# A nanobody against the RsbRD N-terminal domain

A phenylalanine on a loop of the target offers a binder two things: an aromatic ring to pack against and a backbone to hydrogen-bond with. It lies in a largely helical site on an RsbT co-antagonist RsbRD N-terminal domain-containing protein from Desulfovibrionales. Our binder is a nanobody, numbered sequentially rather than by an antibody scheme.

Target sequence: MELQKFLTDNHHAICAQWAEAIIKTYPEEGAKFFSGSSNQFANPVGHTFRNNVERIYKILLSQADVAECSTDLDGILRIRAVQGFAPSVALSFLPALKEIVRRQLEKAYPAEQPDSMLYDWNTRVDRLTMLGFDLYMNCRELLWKQKANQLYSRTHKLLERANLLKDEEVAG

Starting nanobody: EVQLVESGGGLVQAGESLRLSCAASGSILLFLFVGWYRQPPGKQREGVAAITLDGSLIYAESVKGRFAISKANAKNTVYLQMNSLRPEDTAVYYCKVIRGFRSYWGQGTQVTVSS

Predicted structure:
């Protein structure tokens, strides 16, 4: 059995389960909201999850550097960062791909031992997970930087007004 | 809660241009999606143009090349530039955003294109 051919032939099933792994991290209301229509205007967030995991999967199959997944992965992780997920939850769909593929192999080839076949694939998914961590933290750092800049700007304006009032008192 | 106020609609002749604006209460950096939709007379609401959180632009096929969506983050405002207007573009135009697990809609602005 050739792993590359299996992964290619089962593309649609694996990517559907992978997108579902993202959606399952939401509470019931959110999961229903993002599980709806595949129409981009009706369900743009759900569409992004499904579309971007499909593109990431193709890159993983292509033997390209996982860094080429950055744009598509960033599209998912910006959403999850704005939603405020803990990193372990926001990134959990990445290692989930390992289990999704393993279960698909076991279903197709129940007499075989898939773990030894999956070492290199799982290593690629682990590298993808590390890339996801870097991208997610960058998104969170930018959000914190924006909040800090807003606080600094408000505080600076208050101090300027107070200093102006103090200057008038000293002068009079 | 998010409040949206559209403006810029009106009556124009075919071939002319309009620019719609949608002012949002709160930072549009927190919106997962911003978009323009329209409801033609007697028809269902349909998507027109959108910006995803990663900055990608989406257009309905019927408006590609004629309409342009943009945003000004500092002004918390989304724009729809509508060029080469046709009578079939006549509709109430709505701004929509997604924040959290909810969609928020403006009240709409009428665009009427006479032949």
């Amino acid at each position: 059995m050739e792993l590359q051919k299996f992964l290619t032939d089962n593309h649609h099933a694996i990517c559907a389960q992978w997108a579902e792994a993202i959606i399952k991290t939401y509470p019931e209301e959110g999961a229903k909201f993002f599980s709806g229509s595949s129409n981009q205007f009706a369900n743009p967030v759900g569409h992004t999850f499904r579309n971007n995991v499909e593109r990431i999967y193709k890159i993983l199959l292509s033997q390209a550097d996982v860094a080429e997944c950055s744009t598509d992965l960033d599209g998912i992780l910006r959403i999850r960062a704005v939603q405020g997920f803990a990193p372990s939850v926001a990134l959990s769909f990445l290692p989930a791909l390992k289990e999704i593929v393993r279960r698909q192999l076991e279903k197709a080839y129940p007499a075989e031992q898939p773990d030894s076949m999956l070492y290199d694939w799982n290593t690629r998914v682990d590298r993808l997970t590390m890339l996801g961590f870097d991208l997610y933290m960058n998104c969170r750092e930018l959000l914190w930087k924006q909040k800090a800049n807003q606080l600094y700007s408000r505080t600076h304006k208050l101090l300027e007004r107070a200093n102006l009032l103090k200057d008038e008192e000293v002068a009079g | 809660e998010v409040q949206l106020v559209e403006s810029g609609g009106g009556l124009v002749q075919a071939g002319e241009s309009l620019r719609l604006s949608c002012a949002a209460s709160g930072s549009i950096l927190l919106f997962l999606f911003v978009g323009w939709y329209r409801q033609p007379p007697g028809k269902q609401r349909e998507g027109v143009a959108a910006i995803t959180l990663d900055g990608s632009l989406i257009y309905a096929e019927s408006v590609k090349g004629r309409f342009a969506i943009s945003k000004a983050n500092a002004k918390n405002t989304v724009y729809l530039q509508m060029n080469s207007l046709r009578p079939e573009d006549t509709a109430v135009y709505y701004c929509k955003v997604i924040r959290g697990f909810r969609s928020y809609w403006g009240q709409g602005t009428q665009v009427t294109v006479s032949s």

That phenylalanine is the target's F41, and it meets the binder's framework residue Y37 and CDR2 residue I58. All structures and outcomes here come from computational predictions of the interface, not from measurements. Every change is made in the binder, and each variant is compared with the reference, the best design so far.

## CDR3 and the surface it covers

The variant with L30->F in CDR1 and F101->M in CDR3 is predicted to bind about as well as the reference. Where L30 only grazes the target's V82, the larger F30 lies against V82, L143 and K147. Methionine keeps F101's contacts with target Y26, P27, G30 and F34 but loses E29. The two changes may be individually neutral or may cancel, and neither is kept.

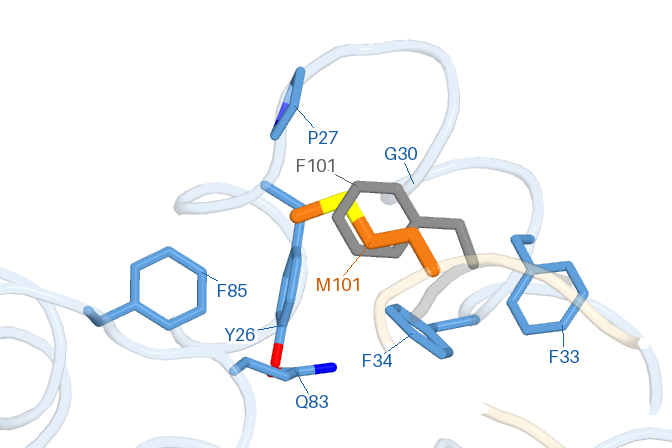
F101->M, with the old side chain in gray, the new one in orange, and target residues including Y26, P27, G30 and F34 in blue. In every panel, a dashed line is a polar contact in that particular model; only those that persist from model to model count as bonds in the text.

Incorporating F101->R is expected to reduce affinity. Arginine retains the target's Y26 and reaches F85, but gives up P27, E29, G30 and F34. A new hydrogen bond from the binder's G100 backbone to target Q83 does not compensate. A charged side chain probably suits this largely nonpolar surface poorly.

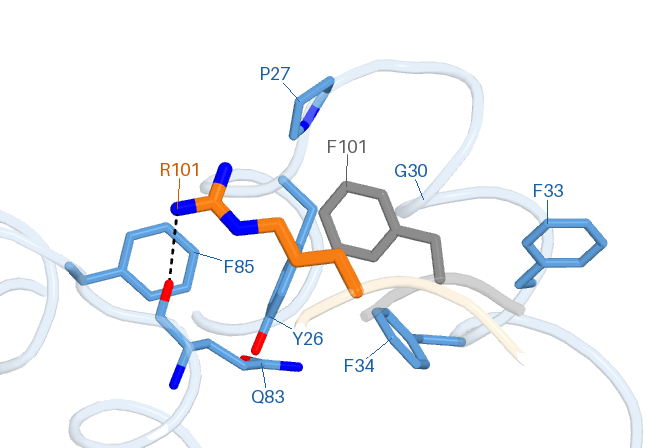
F101->R near target Y26, P27, F34 and F85.

R102->W, in CDR3: no predicted change in binding. Arginine hardly reaches the target's F33, whereas tryptophan rests on E29. The neighbouring binder residue F101 trades target E29, G30 and F34 for Q83 and F85, and the G100 bond to Q83 appears again. The loop seems to exchange one set of contacts for a comparable one, so R102 stays.

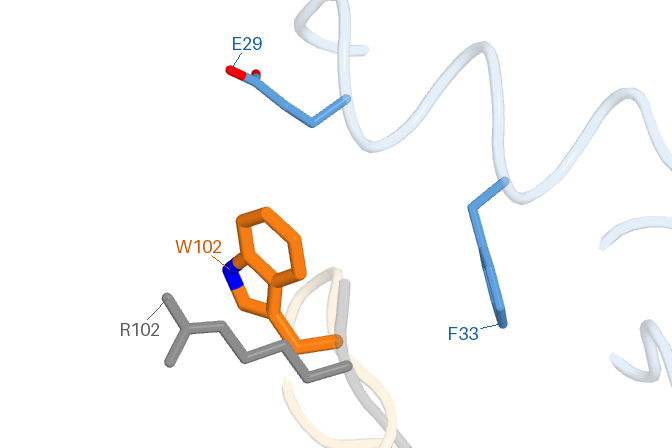
R102->W beside target E29 and F33.

The I98->R variant, also in CDR3, looks like a far worse binder in the prediction. Isoleucine sits against the target's F33 and P44, both nonpolar. With arginine, the model finds no reliable arrangement, so there are no new contacts to read. A long, charged side chain is plausibly hard to accommodate there.

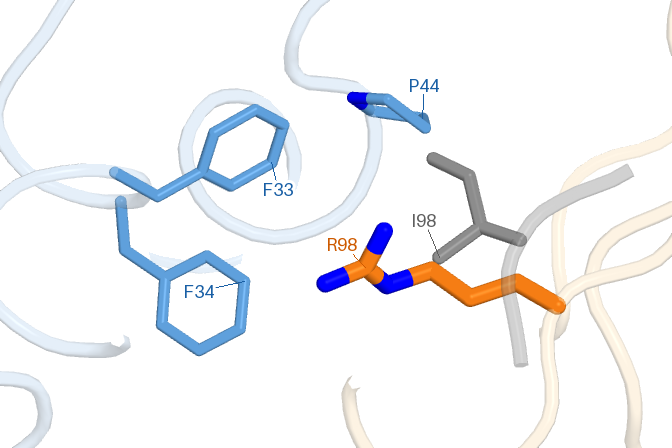
I98->R with target F33, F34 and P44.

## CDR1 between the target's helices and the F41 loop

Incorporating L29->Y in CDR1 is predicted to boost affinity. Leucine touches only the target's Q146. Tyrosine extends along that helix, covering L143, Q146 and Q150, and hydrogen-bonds to Q150. A broad ring with a polar tip seems well matched to this mix of leucine and glutamines. This variant becomes the reference.

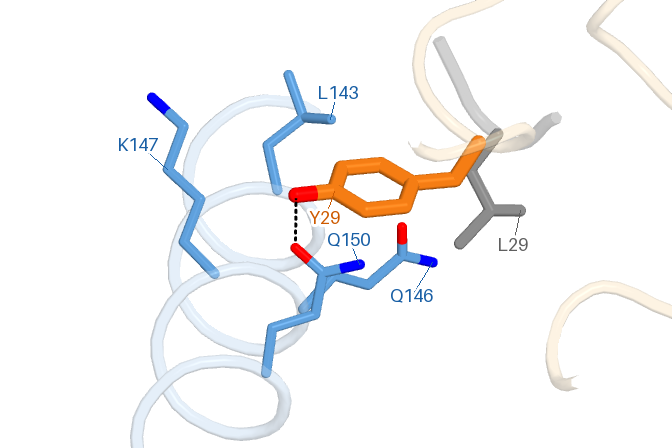
L29->Y beside target L143, Q146 and Q150.

F33->Y in CDR1 with I98->L in CDR3: a much worse binder, by prediction. Tyrosine adds the target's F41 to the existing contact with P44. Leucine, however, loses isoleucine's hold on target F33 and only brushes P44 and V45, while the binder's F101 loses target E29. The looser fit at position 98 is a plausible cause, since leucine branches differently from isoleucine, but the pair does not separate the two changes.

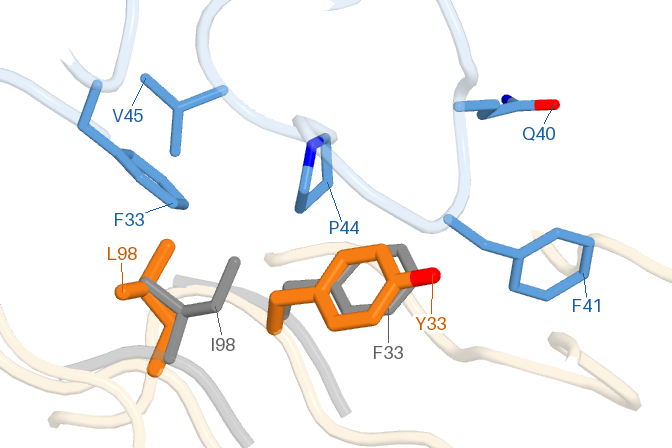
F33->Y and I98->L among target F33, F41, P44 and V45.

The F33->W variant is modelled as a better binder than the reference. The binder's phenylalanine reaches only target P44, whereas tryptophan spans Q40, F41 and P44. Its larger ring system probably covers more of this loop and the adjoining helix, outweighing the lost contact between binder F101 and target E29. The reference now carries Y29 and W33.

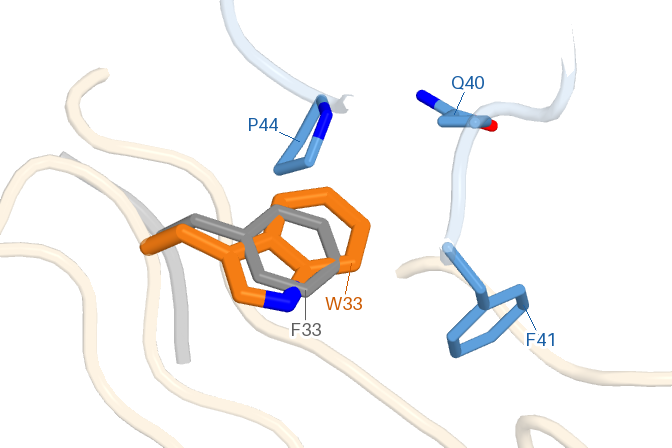
F33->W next to target Q40, F41 and P44.

Incorporating S27->L in CDR1 is not expected to alter affinity. Serine's hydrogen bond to the target's Q150 gives way to nonpolar contact with the same residue, and binder Y29 loses target L143. The new packing may roughly offset those losses. Serine stays.

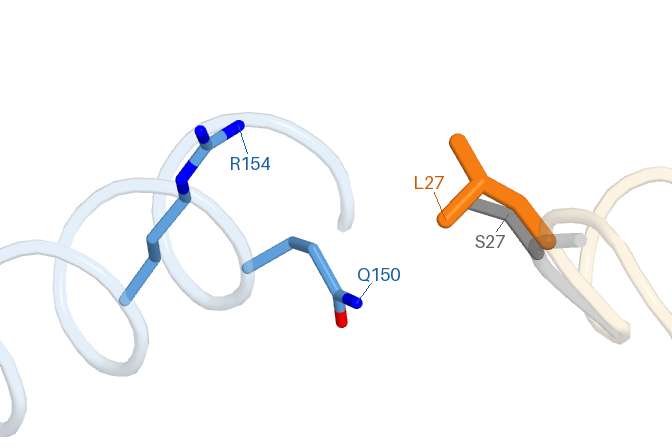
S27->L near target Q150 and R154.

L32->I in CDR1 with R102->S in CDR3: a better predicted binder. Isoleucine keeps the target's I79, V82 and Q83 but loses V45. In the current reference R102 forms a salt bridge with target E29, which serine gives up, merely skimming target F33. Meanwhile, binder F101 gains target Q83 and F85. That repositioning may help, though neither change can take the credit alone. Both join the reference.

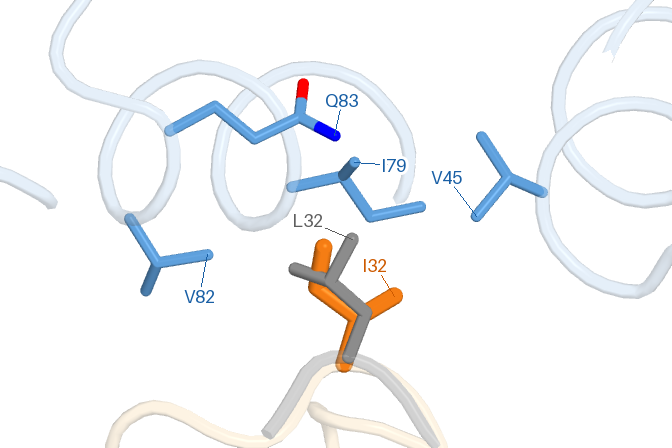
L32->I among target V45, I79, V82 and Q83.

## CDR2, the F41 loop and the CDR3 contacts

The D54->E variant, in CDR2, is predicted to be neither better nor worse than the reference. Both acidic side chains make only glancing contact with the target's R78. Despite the opposite charges, the extra length produces no salt bridge, and D54 stays.

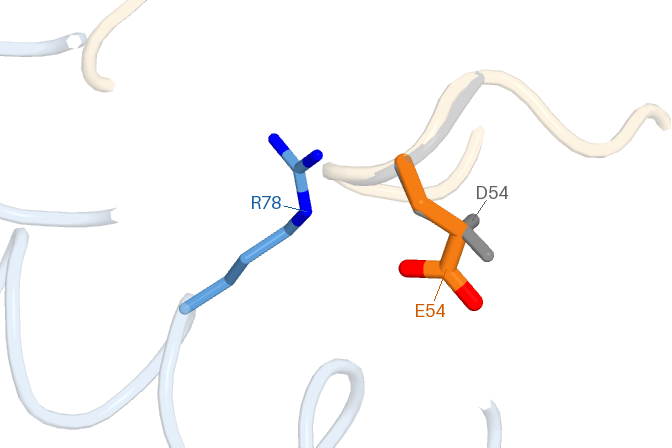
D54->E beside target R78.

Incorporating W33->F, a reversal in CDR1, is expected to reduce affinity. The smaller ring retains the target's P44 but loses Q40 and F41, and the binder's K96 loses a hydrogen bond to the F41 backbone. The comparison has now favored tryptophan in both directions, which supports the inference that its reach matters.

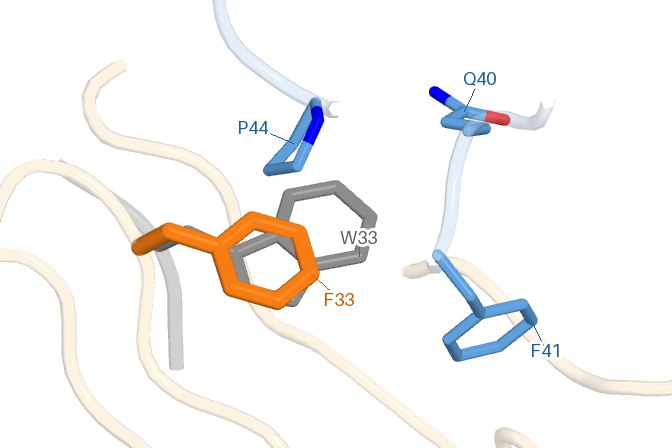
W33->F next to target Q40, F41 and P44.

F101->I, in CDR3: predicted binding is essentially unchanged. Phenylalanine here covers the target's Y26, P27, Q83 and F85, while isoleucine covers Y26, G30 and F34. The bond from binder K96 to target F41 also disappears. Taken with the methionine and arginine variants, this suggests that position 101 needs nonpolar bulk more than a particular shape. F101 remains.

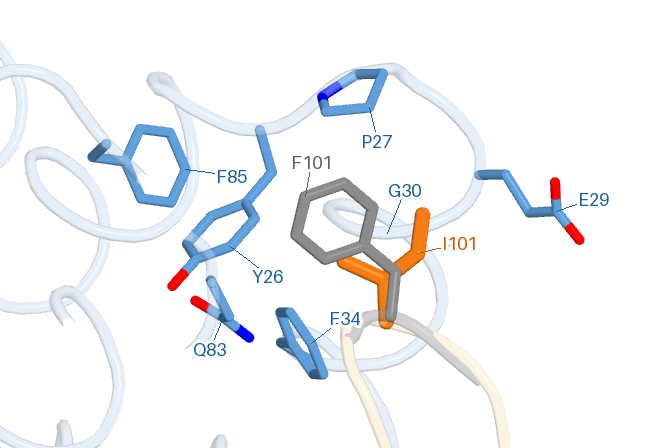
F101->I among target Y26, P27, G30, F34, Q83 and F85.

The variant with I58->M in CDR2 and G100->P in CDR3 looks far worse than the reference in the model. Methionine keeps isoleucine's contacts with the target's Q40 and F41. Proline preserves the backbone bond to Q83 and adds packing against V82 and Q83. The losses appear in CDR1, where S27 no longer bonds to target Q150 and Y29 leaves L143 and Q150. Proline's rigidity might shift how the nanobody sits, but the local contacts do not explain the drop, and neither change is tested alone.

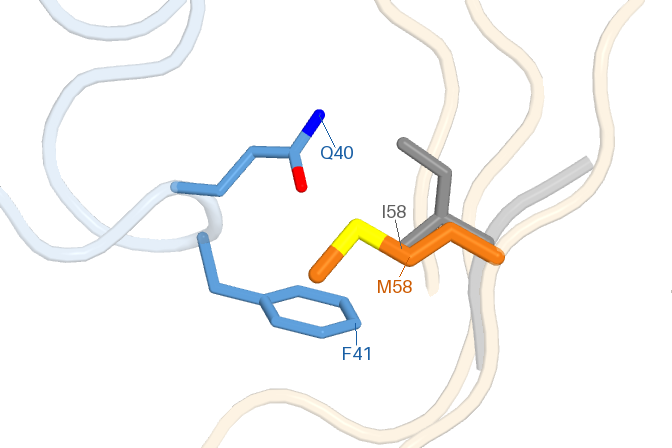
I58->M beside target Q40 and F41.

Incorporating K96->Y in CDR3 is predicted to leave affinity about the same. Lysine hydrogen-bonds to the backbone of the target's F41, and tyrosine makes no lasting contact with the target. That bond therefore seems dispensable, and its loss probably does not explain the W33->F result. K96 stays.

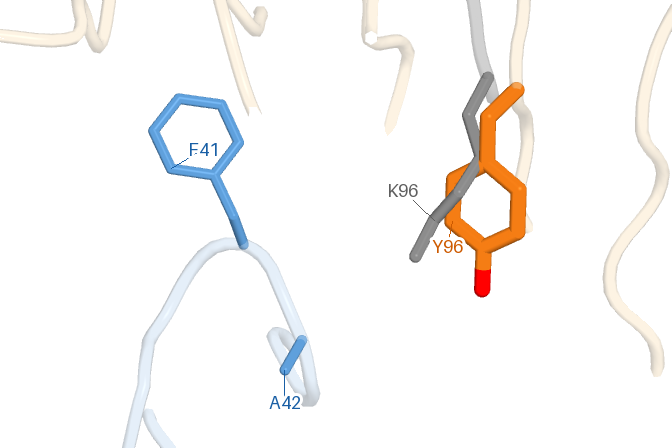
K96->Y near target F41 and A42.

## CDR1 at the Q150 helix

Y29->L in CDR1 with S102->P in CDR3: much weaker predicted binding. Leucine retains only the target's Q146, losing L143 and Q150, and proline gives up serine's faint contact with target F33. Binder S27 loses its bond to Q150, and binder L53, in CDR2, comes away from target I79 and V82. The earlier single change at position 29 suggests that removing tyrosine contributes, while proline may add to the cost by constraining CDR3.

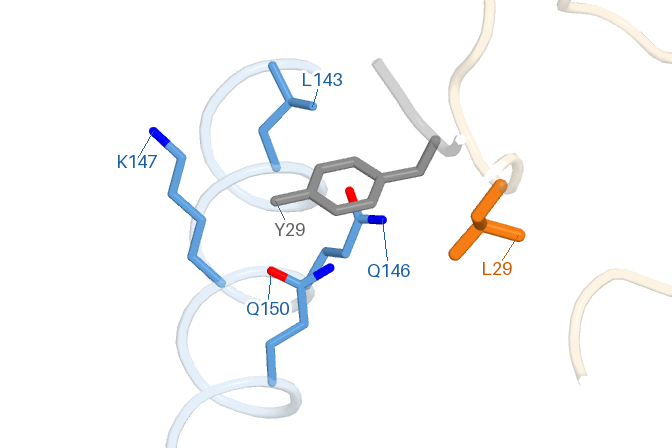
Y29->L beside target L143, Q146 and Q150.

The variant with Y29->T and W33->G, both in CDR1, is modelled as a far worse binder. Neither small residue holds a stable contact, leaving the target's L143, Q146 and Q150, and its Q40, F41 and P44, without those rings. The binder's S27 and K96 also lose their hydrogen bonds. Binder I32 gains target V45, and binder T52 meets P44 and bonds to T48, but these additions apparently cannot replace two large aromatic side chains.

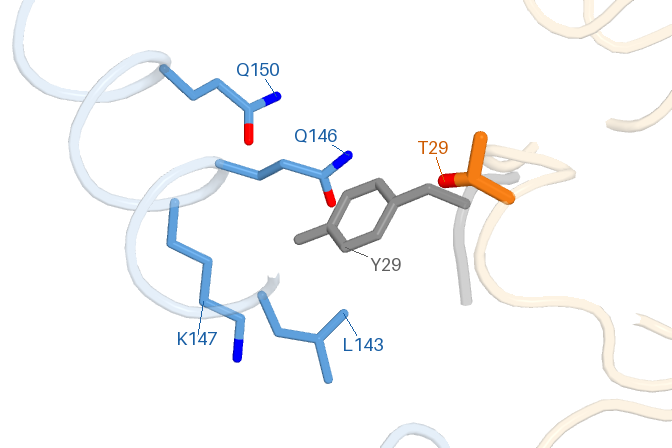
Y29->T near target L143, Q146 and Q150.

## The interface as a whole

The best design carries L29->Y, L32->I, F33->W and R102->S. It is predicted to bind far better than the starting nanobody, and its interface is modelled with confidence.

Final nanobody: EVQLVESGGGLVQAGESLRLSCAASGSIYLFIWVGWYRQPPGKQREGVAAITLDGSLIYAESVKGRFAISKANAKNTVYLQMNSLRPEDTAVYYCKVIRGFSSYWGQGTQVTVSS

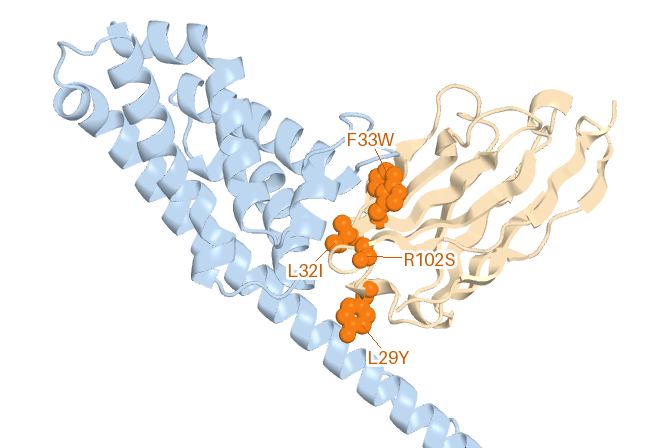
The whole final complex, with the target in pale blue, the binder in pale orange and the side chains that differ from the start as orange spheres.

The predictions favor two large aromatic residues in CDR1: tyrosine at 29 along the target's L143, Q146 and Q150, and tryptophan at 33 across its Q40, F41 and P44. In CDR3 they favor isoleucine at 98 against target F33 and P44, and a sizeable nonpolar residue at 101 beside target Y26. Binder I32 and L53 cover target I79 and V82, although the support for I32 comes only in combination with S102. Binder Y37 and I58 hold target F41, but neither is tested alone.

Individual polar contacts appear to matter less, since the hydrogen bonds from the binder's S27 and K96 can each be given up at little predicted cost. The predictions argue against arginine at 98 or 101 and against smaller side chains at 29 or 33. They also suggest caution with leucine at 98 and proline at 100 or 102, each seen only in a paired variant that fares far worse.